The binder covers a patch of helices and loops where acidic and basic side chains mix with a few hydrophobic ones. The target is 6-carboxy-5,6,7,8-tetrahydropterin synthase from Belnapia, and the binder is a nanobody.

Target: MMTIWAECTVSAAHRFADYDMHGHTYIVRVSIREAEDGFLNAETFRDELLRIRRGVDHRCLNDVLETPTMEELARWFARELRKERYDVTEVQISRPEGLGCRLVLAG

Starting nanobody: EVQLVESGGGLVQPGGSLRLSCAASGFDLYELYIIGWVRRAPGKGEELVARINLYNGRTSYADSVKGRFTISADISKNTAYLQMNSLRVEDTAVYYCAKVFAGGSPSSDSFGYWGQGTLVTVSS

Folding the sequences together gives this model.
């Protein structure tokens, strides 16, 4: 069984707790189990990840997520990709400042 | 209302041609990412015969139709097409257009948003 991944960036603003609105660049990596029939490949997956990214990129996360956190952004990506029937195994969100989170999914 | 509507089926002799259409209503066709044509023949399960990635134009075909069928899309008309040439009796089926989930398996759970289908009968 092969796991493949693709990565994109998200530039989004958020307001959380008592802090003012501010923006971050997030690095989003999503890992999926590859299908045995060979139709799905990394390039195809990356193209769809970039399409799905449009739902959050250059947006305010408060308008998309109930709680505008990296953890909820990871869950959002997992949900959107599962609507497309991807077998998502992991979503990693990081920021260039050297912090992030990893959502590990049993499948 | 969101729907896909197939048309263009009919009765045709072996060796003949038909062009099927799939019109999207209530949404933009490109939102599906991948659209395909699925056929169901009597006594057989579903077969994905052709698919097209609406983002980059790449296509793939089942071996049973390769070289004879061509899938295409016209985004400006919000419609996908299946050109079927050199038709054979075994191509007789109800043809459906459907969203093809890129992450789905080749089984029937890879398809969503079916129309009513259009019947193609190939007979002498």
């Amino acid at each position: 069984m092969m796991t493949i991944w693709a990565e994109c960036t998200v530039s989004a603003a958020h307001r959380f707790a008592d802090y003012d609105m501010h923006g971050h660049t997030y690095i989003v990596r999503v890992s999926i189990r590859e299908a045995e029939d060979g139709f799905l490949n990394a390039e195809t997956f990356r193209d769809e990840l970039l399409r799905i990214r449009r739902g959050v990129d250059h947006r305010c996360l408060n308008d998309v997520l109930e709680t505008p956190t990296m953890e909820e952004l990871a869950r959002w990506f997992a949900r959107e990709l599962r609507k497309e029937r991807y077998d998502v195994t992991e979503v990693q969100i990081s920021r260039p400042e050297g912090l992030g989170c990893r959502l590990v999914l049993a499948g | 209302e969101v729907q896909l509507v197939e048309s263009g089926g009919g009765l045709v002799q072996p060796g003949g041609s038909l062009r099927l259409s799939c019109a999207a209503s209530g949404f933009d066709l490109y939102e599906l990412y991948i659209i395909g044509w699925v056929r169901r023949a009597p006594g057989k399960g579903e077969e994905l015969v052709a698919r097209i990635n609406l983002y980059n134009g790449r296509t793939s075909y089942a071996d049973s139709v390769k070289g004879r069928f061509t899938i295409s899309a016209d985004i400006s008309k919000n419609t996908a097409y299946l050109q079927m040439n050199s038709l054979r009796v075994e191509d007789t089926a109800v043809y459906y257009c459907a969203k093809v989930f890129a992450g789905g398996s080749p089984s029937s759970d890879s398809f969503g948003y079916w129309g009513q289908g259009t019947l193609v009968t190939v007979s002498s």

None of these binders has been made or assayed; structures and binding effects alike are predictions. Numbering runs sequentially along each chain, without an antibody scheme. Each variant mutates the parent, the best binder so far, and replaces it only if predicted to bind better. The starting parent has no reliable pose, so its contacts are unknown.

## Variant 1

Problem: What's the verdict on phenylalanine 101 to aspartate and alanine 102 to histidine, in the CDR3 loop?

Solution: Unfavourable, with weaker predicted binding. No dependable pose emerges to explain why.

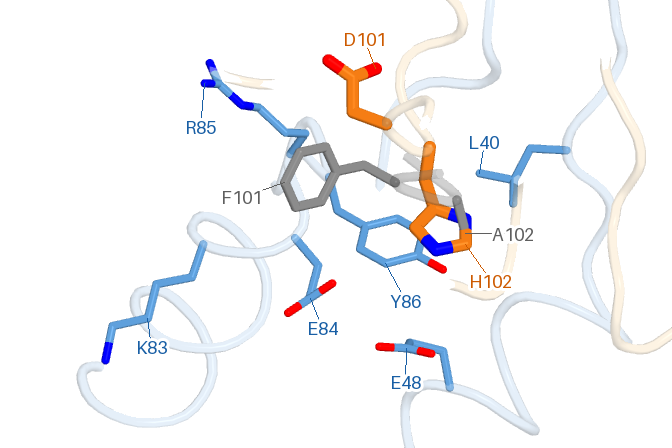
Phenylalanine 101 to aspartate and alanine 102 to histidine near target Glu84 and Arg85, with old side chains gray, new ones orange and target residues blue. Throughout, dashed lines are the polar contacts of just the one model drawn; some don't hold up in repeat predictions, and the text doesn't count them.

## Variant 2

Problem: Assume asparagine 56 to arginine (CDR2) and glycine 103 to glutamate (CDR3) are introduced. Is binding predicted to drop?

Solution: Yes, it is. The binder's placement remains uncertain.

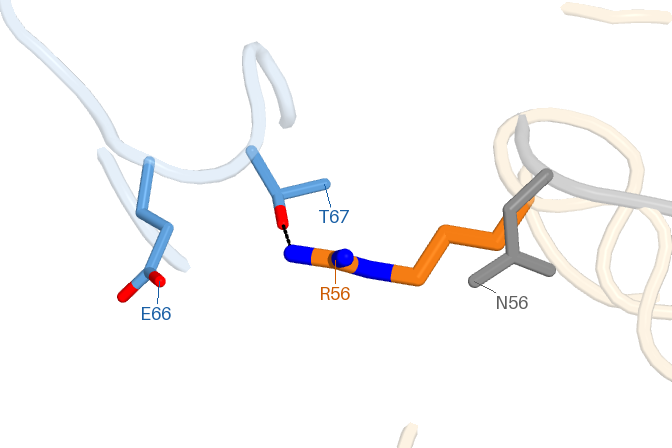
Asparagine 56 to arginine near target Glu66 and Thr67, with the parent overlaid on the variant's pose.

## Variant 3

Problem: True or false: with phenylalanine 101 to tyrosine and proline 106 to glycine (CDR3), predicted binding falls below the parent's.

Solution: True, though no trustworthy contacts offer a reason.

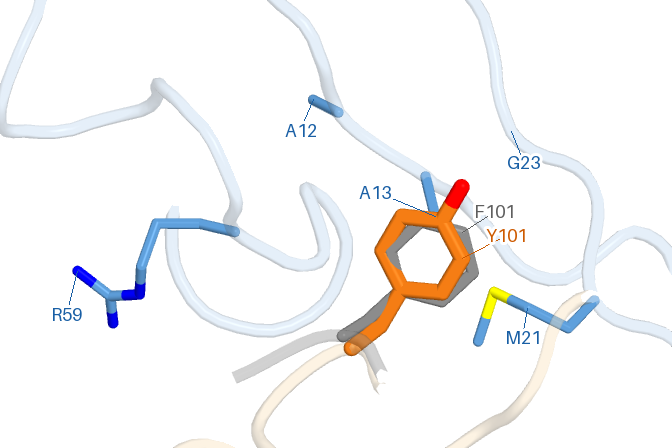
Phenylalanine 101 to tyrosine near target Met21 and Arg59, with the parent overlaid on the variant's pose.

## Variant 4

Problem: Verdict on phenylalanine 101 to aspartate and glycine 104 to aspartate (CDR3)?

Solution: Detrimental, by prediction, with the pose still unresolved.

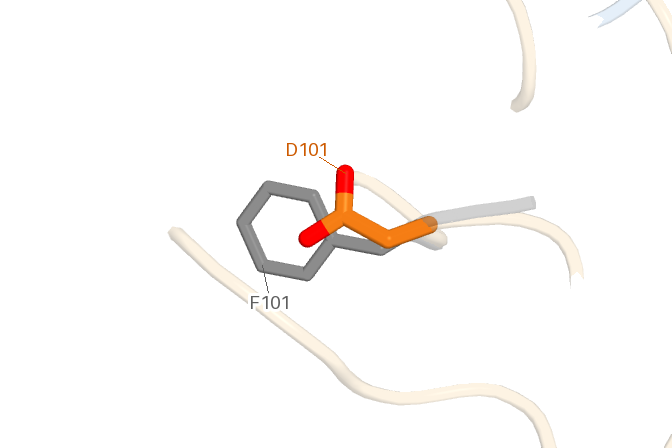
Phenylalanine 101 to aspartate, with the parent overlaid on the variant's pose and no target residue close enough to draw.

## Variant 5

Problem: What's the verdict on arginine 58 to lysine (CDR2) and aspartate 109 to proline (CDR3)?

Solution: Neutral. Predicted binding is about unchanged, and the pose stays doubtful.

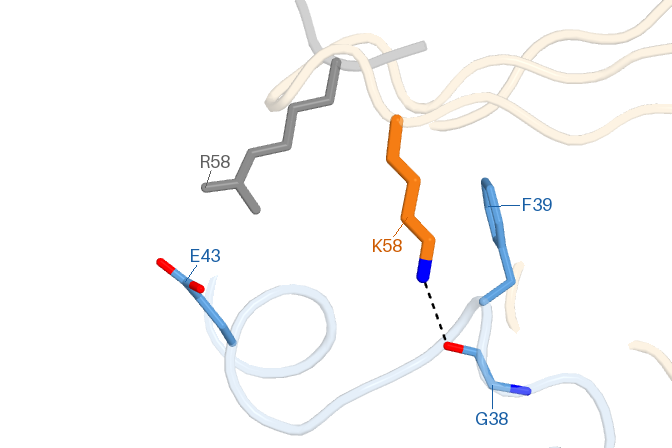
Arginine 58 to lysine near target Phe39 and Glu43.

## Variant 6

Problem: Assume glutamate 31 to valine (CDR1), arginine 58 to lysine, phenylalanine 101 to leucine and glycine 103 to leucine are introduced. Is binding predicted to drop?

Solution: Yes, a drop is predicted, with no clear interface to interpret.

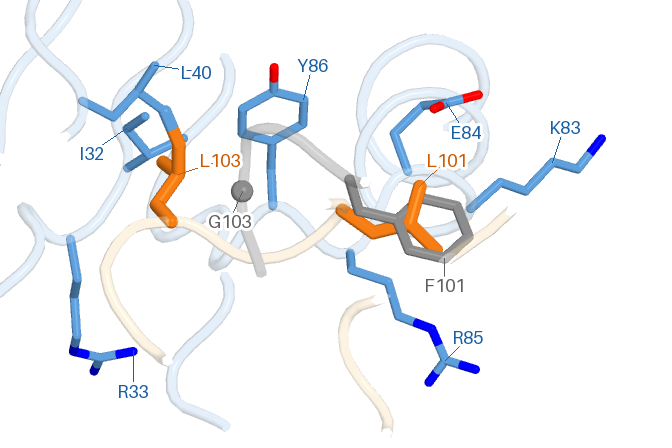
Phenylalanine 101 to leucine and glycine 103 to leucine near target Glu84 and Tyr86.

## Variant 7

Problem: True or false: with isoleucine 34 to methionine (CDR1) and glycine 104 to tyrosine, predicted binding weakens.

Solution: False; it is expected to bind about as well, still without a settled pose.

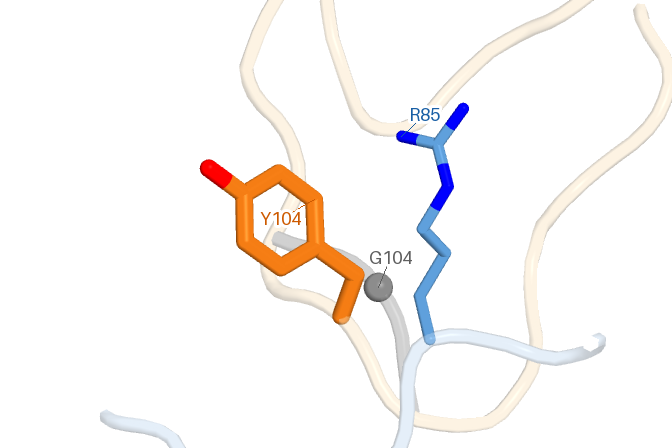
Glycine 104 to tyrosine near target Arg85.

## Variant 8

Problem: Verdict on tyrosine 33 to asparagine (CDR1) and arginine 58 to phenylalanine?

Solution: Neutral, by prediction. Contacts stay undefined, and the starting design remains the parent.

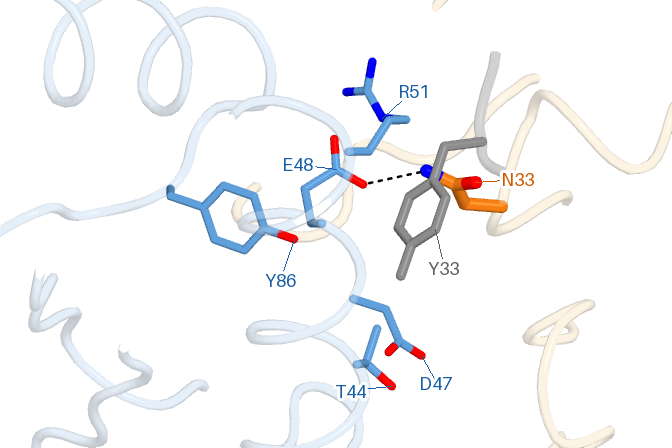
Tyrosine 33 to asparagine near target Glu48 and Arg51.

## Variant 9

Problem: What's the verdict on tyrosine 30 to aspartate (CDR1) and arginine 58 to tyrosine?

Solution: Favourable: predicted binding improves, and both mutations carry forward. A credible pose appears, with binder Tyr58 against target Phe39, while binder Asp30 makes no consistent contact. Aromatic packing may help, but phenylalanine at 58 brings no gain in variant 8, so the hydroxyl or the accompanying mutations may matter too.

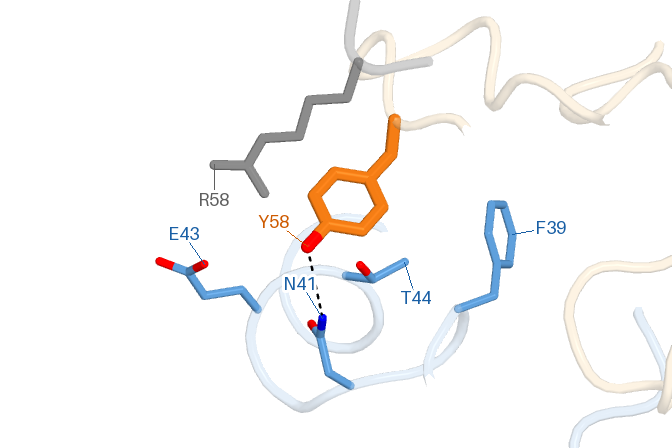
Arginine 58 to tyrosine near target Phe39 and Thr44.

## Variant 10

Problem: Assume asparagine 53 to isoleucine (CDR2), asparagine 56 to isoleucine, phenylalanine 101 to tryptophan and glycine 103 to serine are introduced. In the parent, Asn53 grazes target Phe39 and Thr44, Asn56 hydrogen-bonds to target Asp47, Phe101 rests on target Glu84 and Arg85, and Gly103 pairs backbones with that glutamate. Is binding predicted to drop?

Solution: Yes, and the pose becomes uncertain. Isoleucine's side chain cannot hydrogen-bond to target Asp47, one possible cause among several.

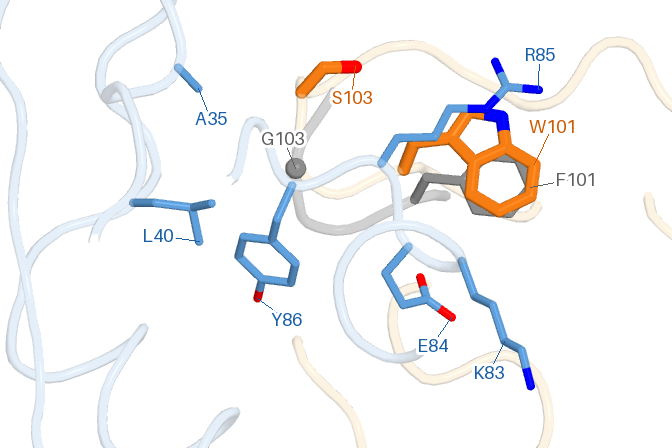
Phenylalanine 101 to tryptophan and glycine 103 to serine near target Glu84 and Arg85.

## Variant 11

Problem: Take tyrosine 33 to tryptophan, tyrosine 55 to threonine (CDR2), alanine 102 to aspartate and glycine 103 to glutamate. The parent's Tyr33 hydrogen-bonds to target Glu48, its Tyr55 lies across target Asp47, Arg51 and Arg54, and its Ala102 and Gly103 pair backbones with target Glu84. True or false: predicted binding weakens.

Solution: True, by a large margin, and no reliable pose survives. The added acids may repel target Glu84, and threonine probably covers less helix than tyrosine.

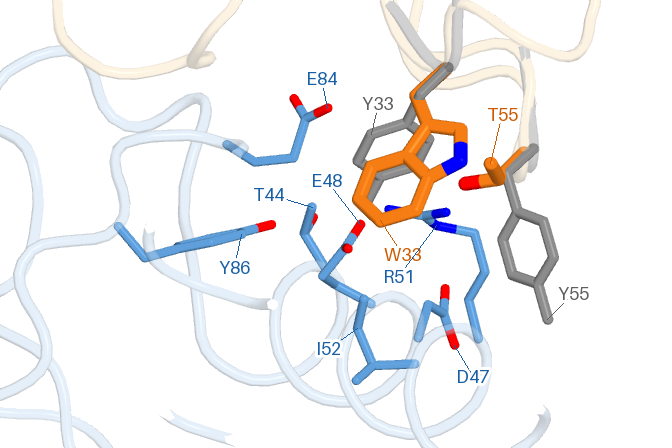
Tyrosine 33 to tryptophan and tyrosine 55 to threonine, overlaid on the parent's pose, near target Glu48 and Arg51.

## Variant 12

Problem: Verdict on arginine 51 to serine and tyrosine 58 to leucine (CDR2)? Both parent residues touch target Phe39, and the arginine forms a salt bridge with target Asp37.

Solution: Detrimental, by prediction, leaving the pose in doubt. The smaller, uncharged replacements plausibly loosen the hold on this target loop.

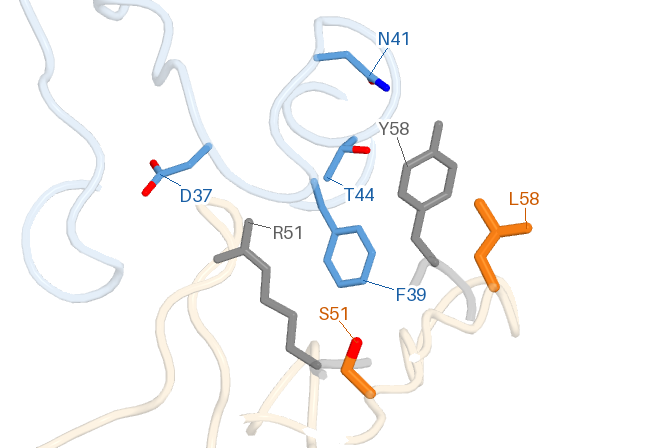
Arginine 51 to serine and tyrosine 58 to leucine near target Asp37 and Phe39.

## Variant 13

Problem: What's the verdict on tyrosine 33 to glycine and asparagine 53 to glutamine? Binder Tyr33 presses against target Glu48, Arg51 and Glu84; binder Asn53 only brushes target Phe39 and Thr44.

Solution: Favourable: predicted binding improves, giving a new parent. Binder Gly33 makes little contact, but the pose shifts, its Gln53 hydrogen-bonds to target Thr44 and Asp47, and its Ala102 meets target Glu48. Extra room and glutamine's longer reach may outweigh the costs: binder Arg51 leaves target Asp37 and Phe39, and binder Lys99 nears the like-charged target Arg51.

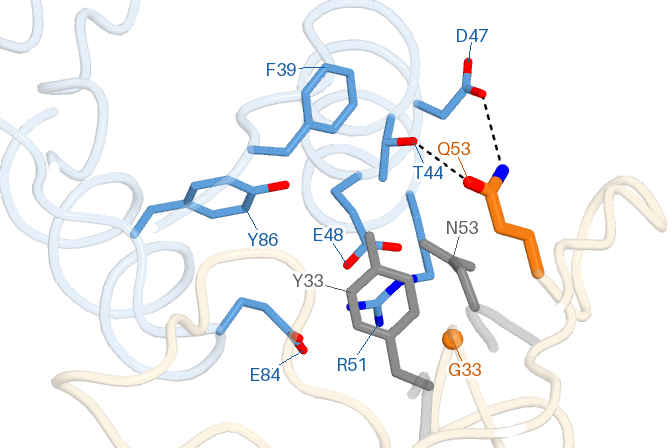
Tyrosine 33 to glycine and asparagine 53 to glutamine near target Thr44, Asp47 and Glu48.

## Variant 14

Problem: Assume glutamate 31 to aspartate and isoleucine 34 to valine are introduced. Binder Glu31 skims target Arg51, and binder Ile34 touches target Glu48. Is binding predicted to drop?

Solution: No, it's predicted to rise, and both mutations stay. Binder Asp31 hydrogen-bonds through its backbone to target Arg51 and, like neighbouring Asp30, forms a salt bridge with target Arg54. Binder Val34 and Arg51 now meet target Phe39. Charge pairing and repacking could each contribute.

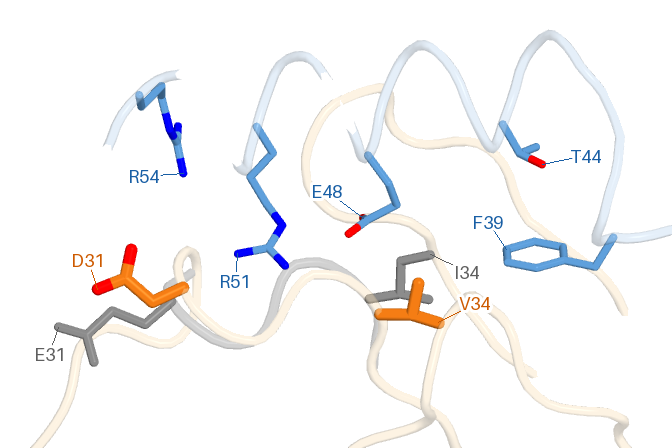
Glutamate 31 to aspartate and isoleucine 34 to valine near target Phe39, Arg51 and Arg54.

## Variant 15

Problem: Take arginine 51 to asparagine, glutamine 53 to arginine, lysine 99 to asparagine (CDR3) and alanine 102 to histidine. The parent's Arg51 and Lys99 form salt bridges with target Asp37 and Glu84 respectively, its Gln53 hydrogen-bonds to target Thr44 and Glu48, and its Ala102 nestles against target Glu48 and Tyr86. True or false: predicted binding weakens.

Solution: True; it is expected to bind far less well, with no dependable pose. Lost salt bridges and crowding at 102 are plausible causes.

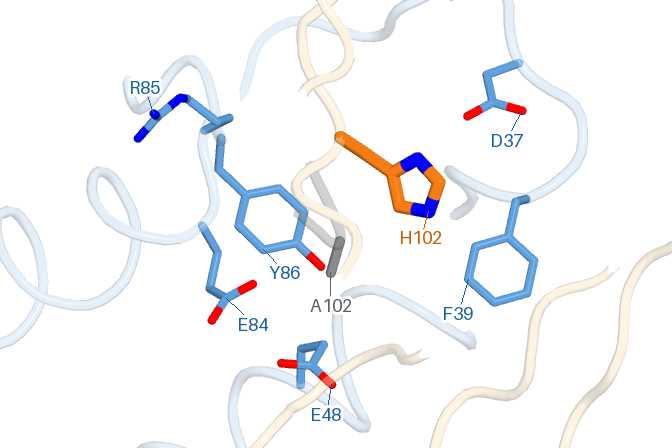
Alanine 102 to histidine, overlaid on the parent's pose, near target Glu48 and Tyr86.

## Variant 16

Problem: Verdict on aspartate 31 to serine, arginine 51 to glycine, glutamine 53 to tyrosine and tyrosine 55 to alanine? In order, the parent residues pair with target Arg54, pair with target Asp37, hydrogen-bond to target Thr44 and Glu48, and cover target Asp47, Leu50 and Arg51.

Solution: Strongly detrimental, by prediction, and the placement turns unreliable. Charge pairing, hydrogen bonding and packing probably suffer together.

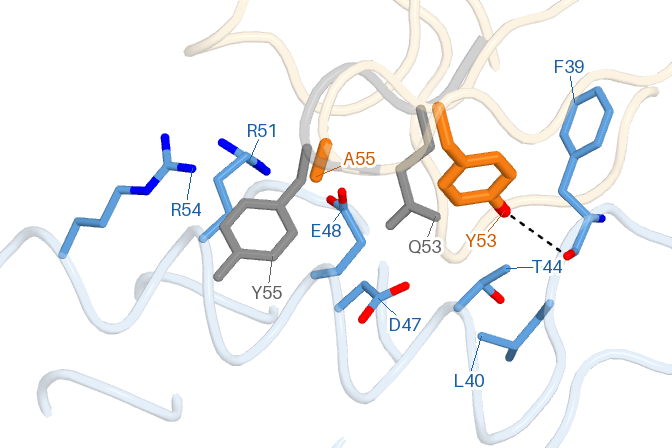
Glutamine 53 to tyrosine and tyrosine 55 to alanine near target Thr44, Asp47 and Arg51.

## Variant 17

Problem: What's the verdict on serine 108 to proline, aspartate 109 to serine, serine 110 to asparagine and glycine 112 to alanine? None of these CDR3 residues consistently touches the target in the parent.

Solution: Favourable: predicted binding improves, and all four are kept. The binder's Ser109 backbone and Asn110 hydrogen-bond to target Arg85, although its Gln53 loses the bond to target Glu48. Arginine is a good hydrogen-bond donor, which may explain the gain. Binder Pro108 and Ala112 make no lasting contact but might stiffen the loop.

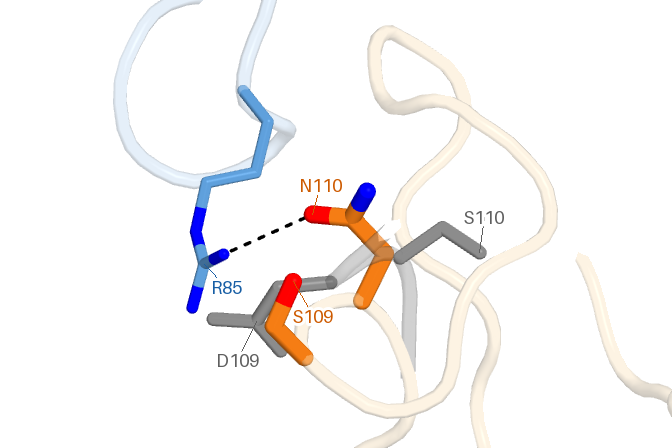
Aspartate 109 to serine and serine 110 to asparagine near target Arg85.

## Variant 18

Problem: Assume glycine 33 to glutamine and glycine 104 to glutamine are introduced. The first glycine lightly touches target Glu48 and Arg51, the second target Asp37, Glu84 and Arg85. Is binding predicted to drop?

Solution: Yes, so the parent stays. Binder Gln33 and Gln104 hydrogen-bond to target Arg51 and Arg85 respectively, but the pose shifts. The binder loses its Asp30 salt bridge, Asp31 backbone bond and Val34 packing, apparently worth more than the new contacts.

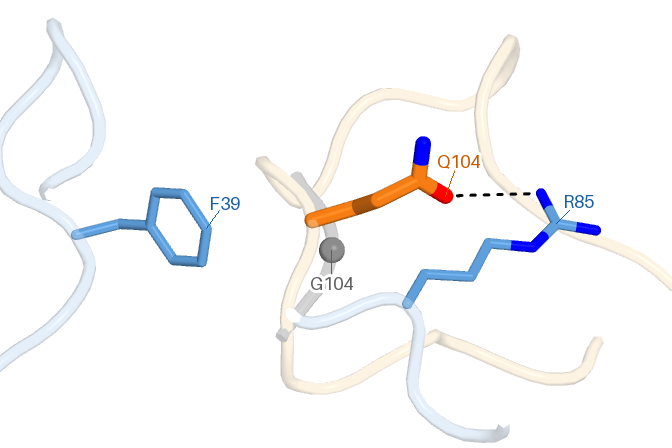
Glycine 104 to glutamine near target Phe39 and Arg85.

## What the target wants

The best design is variant 17, combining the mutations of variants 9, 13, 14 and 17. It is predicted to bind far better than the start, with moderate confidence in the modelled interface.

Final nanobody: EVQLVESGGGLVQPGGSLRLSCAASGFDLDDLGVIGWVRRAPGKGEELVARIQLYNGYTSYADSVKGRFTISADISKNTAYLQMNSLRVEDTAVYYCAKVFAGGSPSPSNFAYWGQGTLVTVSS

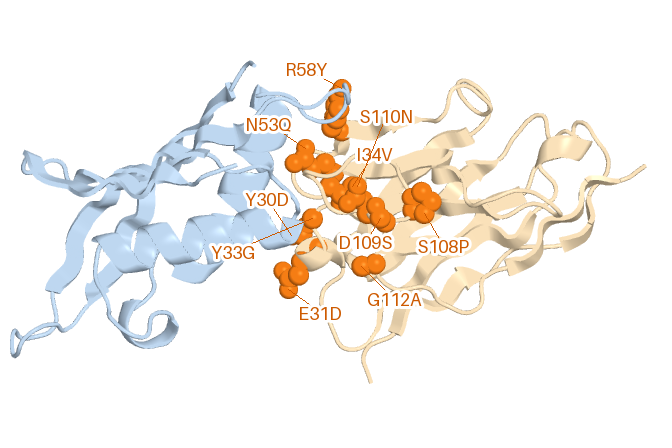
The final complex, with the target pale blue, the binder pale orange and side chains that differ from the start as orange spheres.

The predictions favour matched charges: binder aspartates at 30 and 31 for target Arg54, arginine at 51 for target Asp37, and lysine at 99 for target Glu84. They also favour binder Val34 and Tyr58 around target Phe39, binder Tyr55 across the helix, and amides at binder 53 and 56 for target Thr44 and Asp47. In CDR3, they favour phenylalanine at 101, small residues at 102 and 103 whose backbones pair with target Glu84, and hydrogen-bond acceptors at 109 and 110 for target Arg85.

Since no mutation appears alone, each preference is an inference. The predictions argue against bulk at binder position 33, acidic or large side chains at 102 and 103, and stripping away the salt bridges or the rings at 55, 58 and 101.